# Shaping a nanobody to an acidic site on a PPC domain protein

How does a binder settle onto a surface crowded with negative charge? This site, on a PPC domain-containing protein from a Marinimicrobia bacterium, mixes many glutamates and aspartates with a few basic residues and some hydrophobic side chains. Charged groups give up favorable contact with water when they are buried, so a binder has to offer them suitable partners while also fitting the nonpolar parts.

Target sequence: MQYKSDGDTYIISVEQNESVMETLTEFSKEHAIKNGQLSGIGAISDIEIGAYDLGTQEYTRALLKDTWELVSFQGNILLKDNEPFVHAHVTISNHQFETRGGHLFDATVAIVGEFILRKISTDGKRELNPSIGLACMAFDL

Starting nanobody (VHH) sequence: QVQLVESGGGLVQPGRSLRLSCAASGYTFSEYPEAWYRQAPGKQRELVASISAFDRTRYADSVKGRFTISRDNGKNTVYLQMNSLKPEDTAVYYCNVNYGEYWGQGTQVTVSS

Every structure and outcome here comes from computer prediction, and none from laboratory measurement. Residues are numbered sequentially along each chain, without an antibody numbering scheme. All substitutions are in the binder, and each trial is compared with the parent sequence, meaning the best design up to that point.

## 1. E31L and F54Y

Q: With E31L in CDR1 and F54Y in CDR2, is the binder predicted to hold the target more tightly than the parent sequence does?

A: No; predicted binding is far weaker. In the parent, E31 only grazes target R61, while F54 rests against target D46, L63, L64 and K65. The variant has no reliable placement on the target. A tyrosine hydroxyl may suit that partly hydrophobic patch poorly, but the two substitutions cannot be judged separately. Neither is kept.

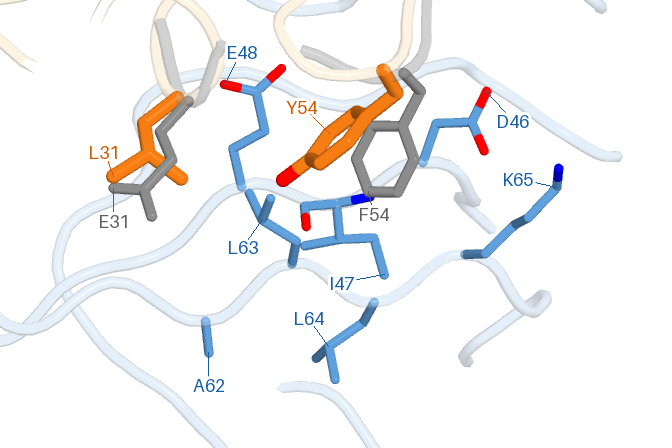
F54Y and E31L near target D46, L63, L64 and K65, with the variant laid onto the parent's pose, old side chains in gray, new ones in orange and target residues in blue. The close-ups each come from a single predicted structure, whose polar contacts are dashed; the text goes by what most predictions agree on, which may be fewer bonds.

## 2. A53N

Q: Could A53N, in CDR2, weaken the interaction with the target?

A: Yes, it is predicted to weaken it greatly. The methyl group of A53 lies against target L63, and with asparagine there the model finds no convincing complex. A larger, polar amide plausibly fits badly beside the leucine. The parent keeps A53.

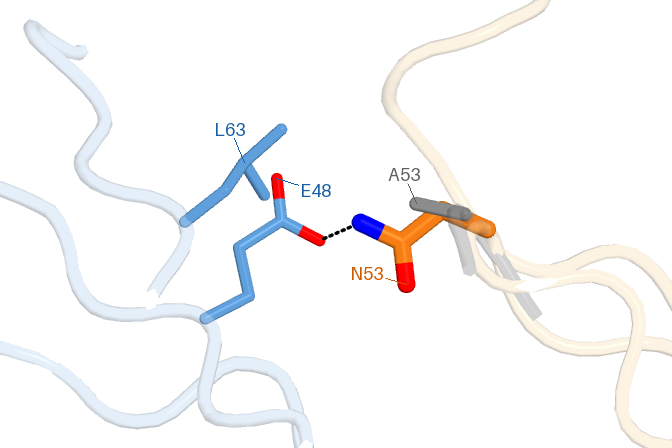
A53N beside target E48 and L63.

## 3. R56K and R58H

Q: Are R56K and R58H, both in CDR2, together a gain-of-affinity change?

A: No, they sharply reduce predicted affinity. R56 forms a salt bridge with target D46, and both touches and hydrogen-bonds to target T108. R58 lies against target S19 and also hydrogen-bonds to T108. After the swap, the binder's position is uncertain. Lysine keeps the charge but changes the hydrogen-bonding geometry, while histidine is shorter and mostly neutral. This trial cannot apportion the loss, and both are dropped.

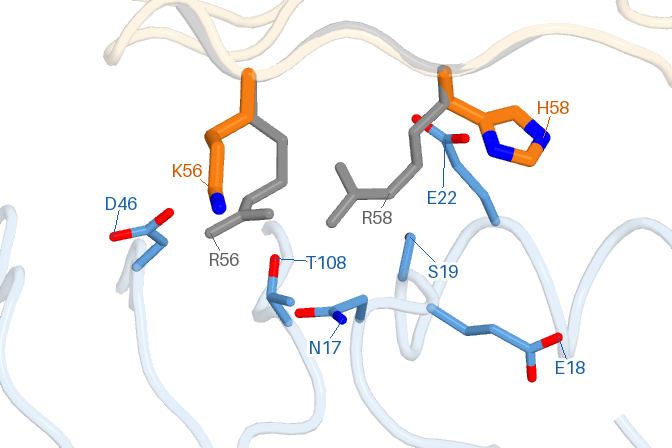
R58H and R56K near target S19, D46 and T108, with the variant laid onto the parent's pose.

## 4. R56F

Q: Is R56F, in CDR2, positive, negative or null for predicted affinity?

A: Strongly negative, most likely. The arginine's contacts with target D46 and T108 give way to a complex that cannot be modelled with confidence. A rigid, nonpolar ring may be an awkward neighbor for the aspartate, so the failure need not mean that arginine itself is required. The parent is unchanged.

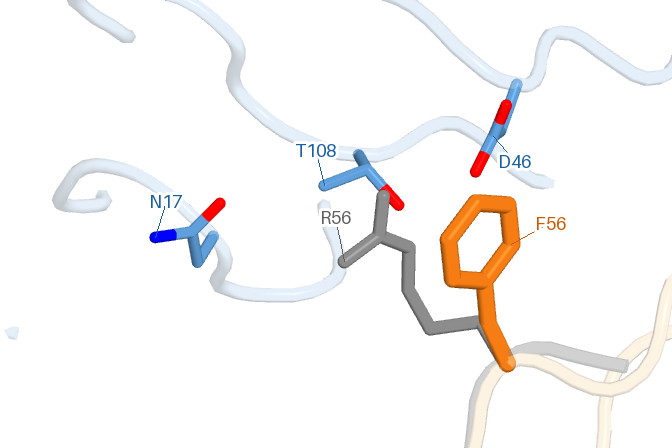
R56F near target N17, D46 and T108, with the variant laid onto the parent's pose.

## 5. R58H

Q: With only R58H in CDR2, is the binder expected to bind more tightly than the parent?

A: No; predicted binding is much weaker. R58 reaches target S19 and T108, whereas the histidine variant yields no dependable pose. Histidine probably lacks the reach to replace those contacts. This substitution alone could account for the result of trial 3, which leaves the effect of R56K unknown. R58 stays.

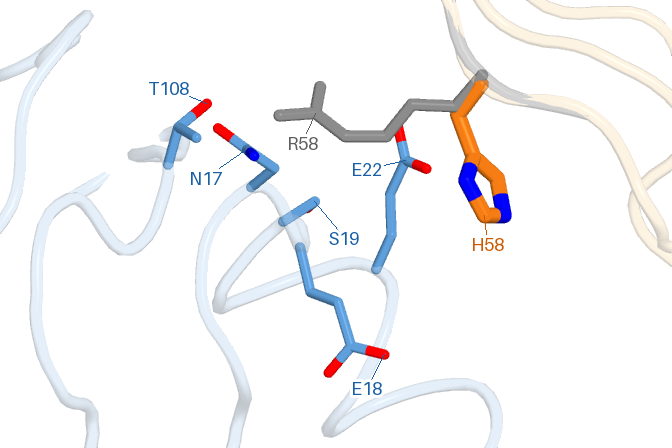
R58H near target N17, S19 and T108, with the variant laid onto the parent's pose.

## 6. A53M

Q: Could A53M, in CDR2, weaken the interaction?

A: Yes, a large loss is predicted. Methionine might seem a natural partner for target L63, which A53 touches, yet the variant does not dock convincingly. Since a polar and a nonpolar replacement both fail, limited room is the simplest inference. Alanine is retained.

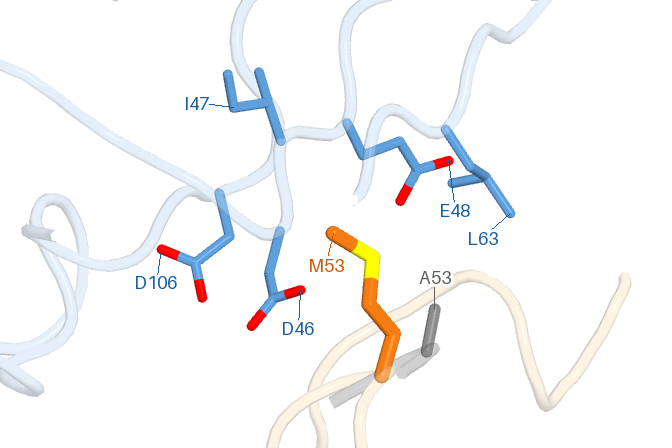
A53M among target D46, I47, E48, L63 and D106.

## 7. Y99L

Q: Is Y99L, in CDR3, a gain-of-affinity substitution?

A: No, it reduces predicted affinity. Y99 hydrogen-bonds to target E48 and lies against target F105 and D106; with leucine, no clear binding arrangement emerges. Tyrosine offers both a flat ring and a hydroxyl, which probably suits this meeting of aromatic and acidic residues. Leucine offers neither and is not kept.

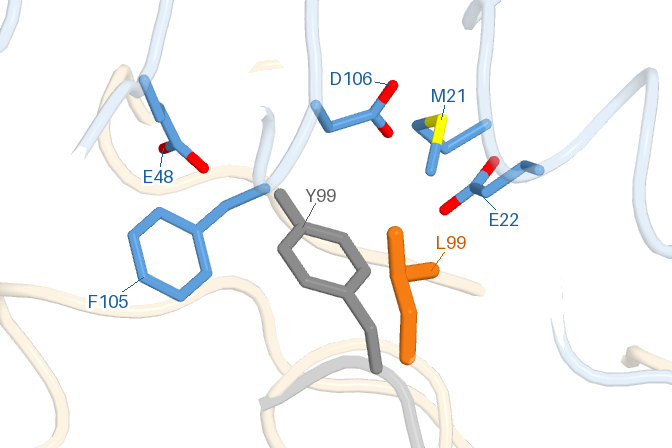
Y99L near target E48, F105 and D106.

## 8. S52Q and R58T

Q: How do S52Q and R58T, both in CDR2, rate for affinity: positive, negative or null?

A: Negative, according to the prediction. In the parent, S52 just brushes target E48, and R58 engages target S19 and T108. The variant's pose is unresolved. Threonine is probably too short to stand in for arginine, in line with R58H, though the longer glutamine may also contribute. Neither is carried forward.

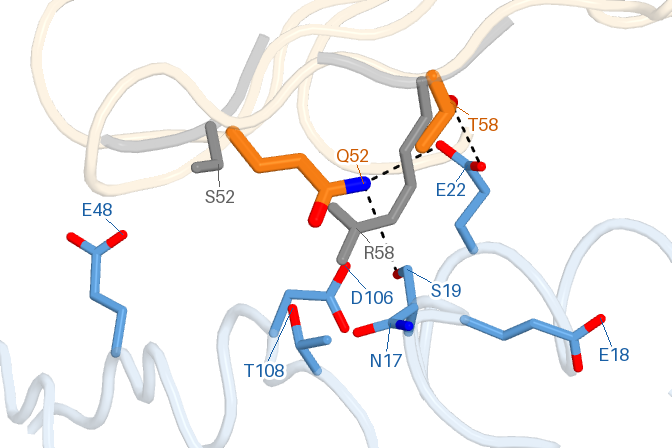
R58T and S52Q near target S19, E48 and T108.

## 9. Y32D and G100W

Q: With Y32D in CDR1 and G100W in CDR3, is tighter binding predicted than for the parent?

A: Yes, the variant is predicted to bind more tightly. Y32 leans on target R61, while D32 forms a salt bridge with it, although this also brings a like charge close to target E48. G100 has only a glancing contact with target K80, whereas W100 lays its broad ring against target M21 and E22.

Elsewhere, binder R45 gains packing against target E83 and binder Y99 against target E48, while binder A53 loses its contact with target L63. The new charge pair and the added buried surface could each explain the gain. Both substitutions enter the parent sequence.

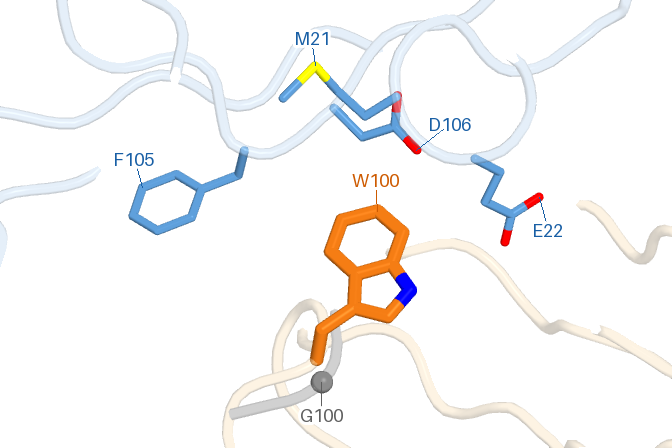
G100W near target M21, E22, F105 and D106.

## 10. R56T

Q: Could R56T, in CDR2, weaken the interaction?

A: Unlikely; it is predicted to strengthen it. R56 has a salt bridge with target D46 and rests on target T108, whereas T56 makes only faint contact with D46. The contacts alone do not explain the gain. With R56F in mind, one possibility is that a compact polar side chain sits here more easily than a bulky one. R56T joins the parent.

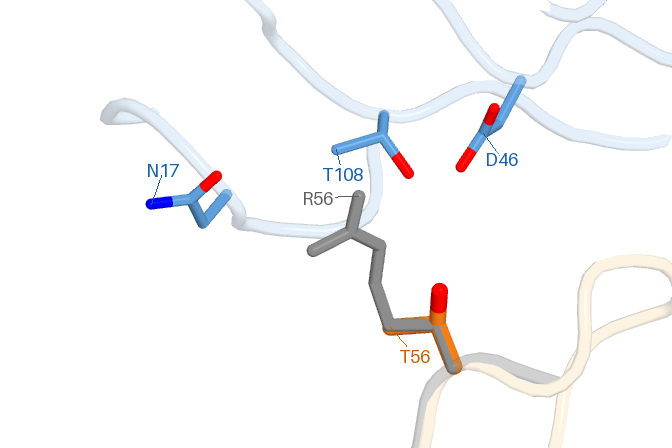
R56T near target N17, D46 and T108.

## 11. F54N and R58L

Q: Do F54N and R58L, both in CDR2, amount to a gain in affinity?

A: No, predicted affinity falls steeply. F54 covers target D46, L63, L64 and K65. In this parent, R58 hydrogen-bonds to the backbone of target N17 as well as contacting target S19 and T108. The variant cannot be placed with any certainty. Asparagine removes a broad nonpolar face and leucine removes hydrogen-bond donors, so either could be responsible. Both are discarded.

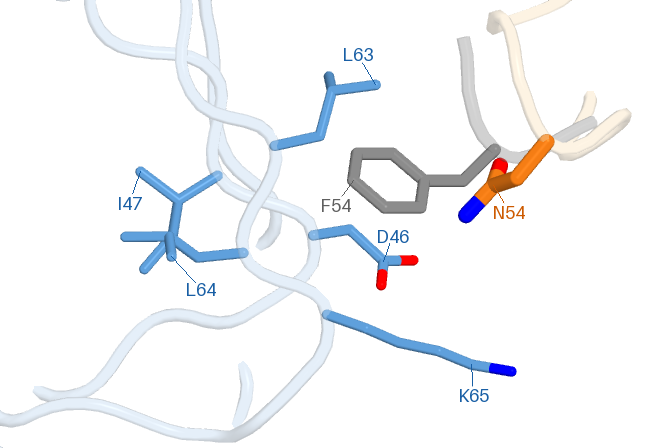
F54N near target D46, I47, L63, L64 and K65, with the variant laid onto the parent's pose.

## 12. S50Y

Q: Would S50Y, in CDR2, count as positive, negative or null for affinity?

A: Strongly negative, the model suggests. S50 hydrogen-bonds to target E22, and the tyrosine variant has no well-defined pose. Tyrosine also carries a hydroxyl, but at the far end of a large ring, which probably overshoots the glutamate and crowds the interface. S50 remains.

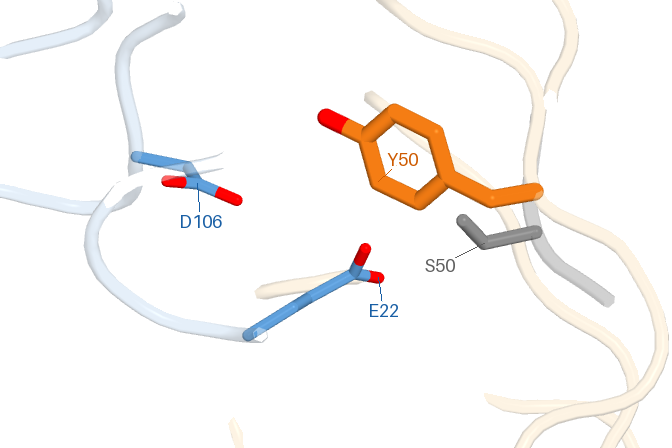
S50Y beside target E22 and D106.

## 13. N98D

Q: Is the N98D variant, altered in CDR3, expected to bind the target more tightly than the parent?

A: Yes, tighter binding is predicted. N98 hydrogen-bonds to target R61, and D98 turns that contact into a salt bridge. Aspartate has nearly the same shape as asparagine, so it likely adds charge attraction without disturbing the fit. N98D is carried forward.

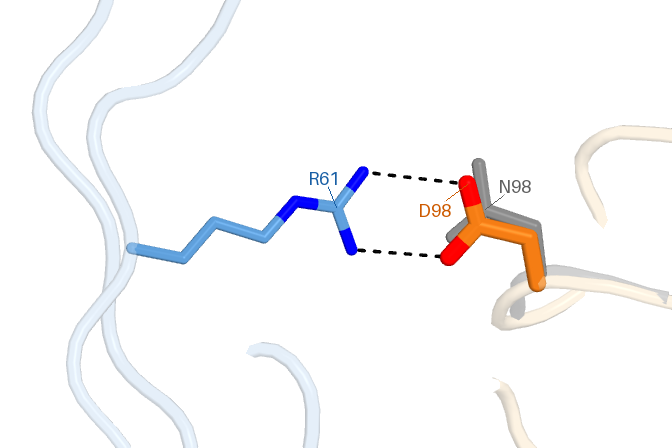
N98D beside target R61.

## 14. S50Q

Q: Could S50Q, in CDR2, weaken the interaction?

A: Yes, it is expected to weaken it severely. Glutamine could in principle take over the serine's hydrogen bond to target E22, but no trustworthy complex is found. Together with S50Y, this suggests that the position needs a short side chain, and that hydrogen-bonding ability is not enough. The parent keeps its serine.

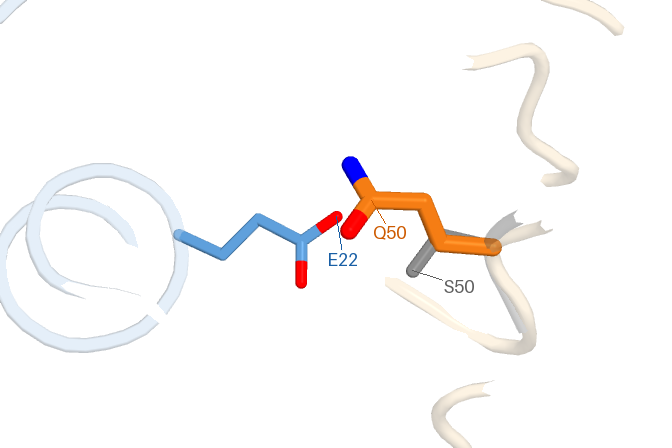
S50Q near target E22, with the variant laid onto the parent's pose.

## 15. E31D and P33R

Q: Are E31D and P33R, both in CDR1, a gain-of-affinity pair?

A: Yes, predicted affinity improves greatly. E31 only skims target L63, while the shorter D31 settles against it. P33 has no lasting contact with the target, but R33 lies along target E22 and forms a salt bridge with it. Binder F54 also extends its contact to target I47.

Giving E22 a positive partner is an appealing explanation, but replacing proline may also reshape the loop, and neither substitution is tested alone. Both enter the parent.

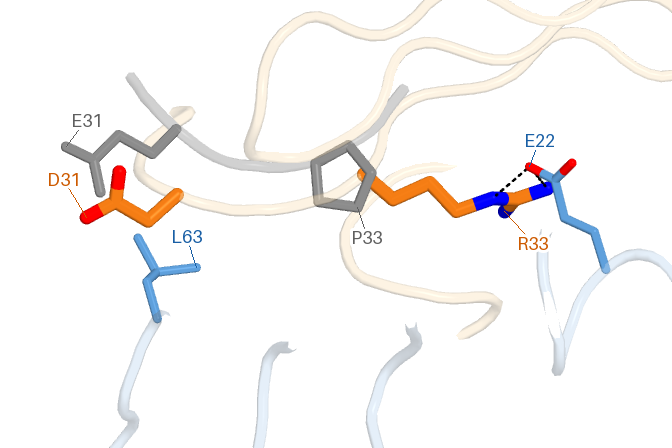
E31D and P33R with target E22 and L63.

## 16. T56R

Q: Does T56R, in CDR2, rate as positive, negative or null for affinity?

A: Most likely strongly negative, by the prediction. T56 scarcely meets target D46, and arginine restores both the salt bridge with D46 and the packing against target T108. However, binder F54 loses its contact with target I47, so the long side chain may hold the loop in a less favorable position. As in trial 10, the design without this salt bridge fares better. T56 is retained.

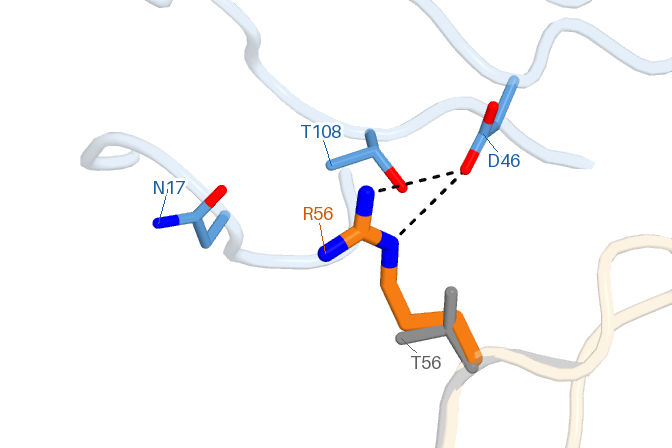
T56R near target N17, D46 and T108.

## 17. F54R and R58K

Q: With F54R and R58K in CDR2, is the binder predicted to bind more tightly than the parent?

A: No; computed binding is far weaker. F54 spans target D46, I47, L63, L64 and K65, and R58 engages target N17, S19 and T108. The variant has no credible pose. Arginine at 54 would bring charge to a partly hydrophobic patch beside target K65, and lysine at 58 may not reproduce arginine's spread of hydrogen bonds. Their effects cannot be separated, and neither is kept.

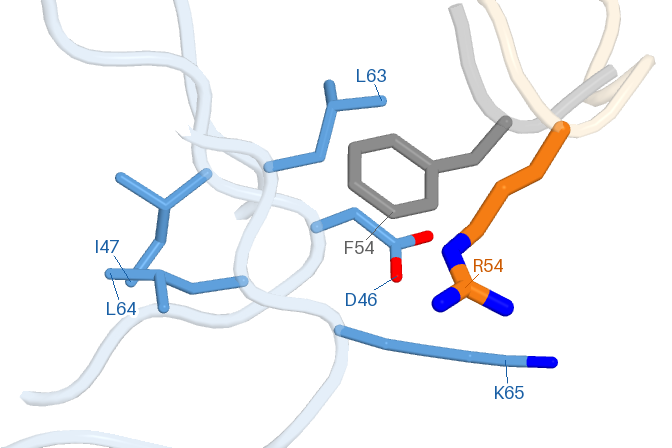
F54R near target D46, I47, L63, L64 and K65, with the variant laid onto the parent's pose.

## The resulting design

The best design overall comes from trial 15 and carries E31D, Y32D, P33R, R56T, N98D and G100W. Its interface is modelled with confidence, and it is predicted to bind far better than the starting nanobody.

Final sequence: QVQLVESGGGLVQPGRSLRLSCAASGYTFSDDREAWYRQAPGKQRELVASISAFDTTRYADSVKGRFTISRDNGKNTVYLQMNSLKPEDTAVYYCNVDYWEYWGQGTQVTVSS

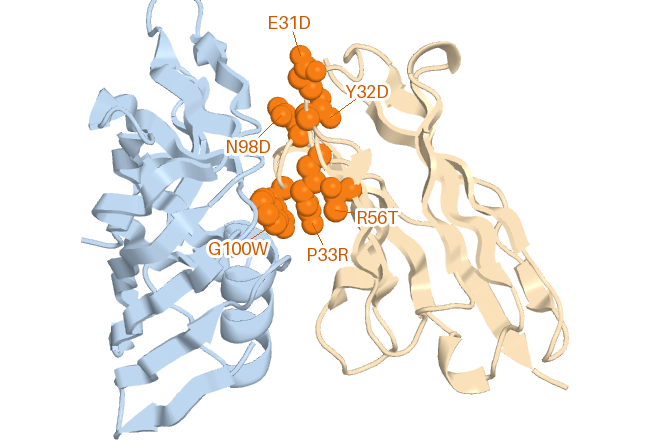
The whole final complex, with the target in pale blue, the binder in pale orange and side chains that differ from the start as orange spheres.

## What this target wants from a binder

The predictions favor charges matched to particular partners: binder R33 with target E22, and binder D98 with target R61. Binder E101 and framework R45 also pair with target K80 and E83 respectively, though neither is varied here. Framework Q44, R45 and L47 add contacts along the target helix bearing E22, E26 and K29.

The favored design also has aromatic side chains on the nonpolar patches: binder F54 over target I47, L63 and L64, binder Y99 against target F105 with a hydrogen bond to target E48, and binder W100 on target M21. Binder position 58 appears to need arginine's reach toward target N17, S19 and T108. Binder D31 and D32 each arrive alongside another substitution, so their own value is uncertain; D31 touches target L63, while D32 is not among the final contacts.

Elsewhere, the predictions favor small side chains: serine at binder position 50, alanine at 53 and threonine at 56. They argue against bulk at those positions, against leucine at 99, and against replacing R58 or F54, although F54 is only changed in pairs. Even on this acidic surface, an extra salt bridge can accompany weaker predicted binding, as arginine at 56 shows, so each charge should be judged together with the fit around it.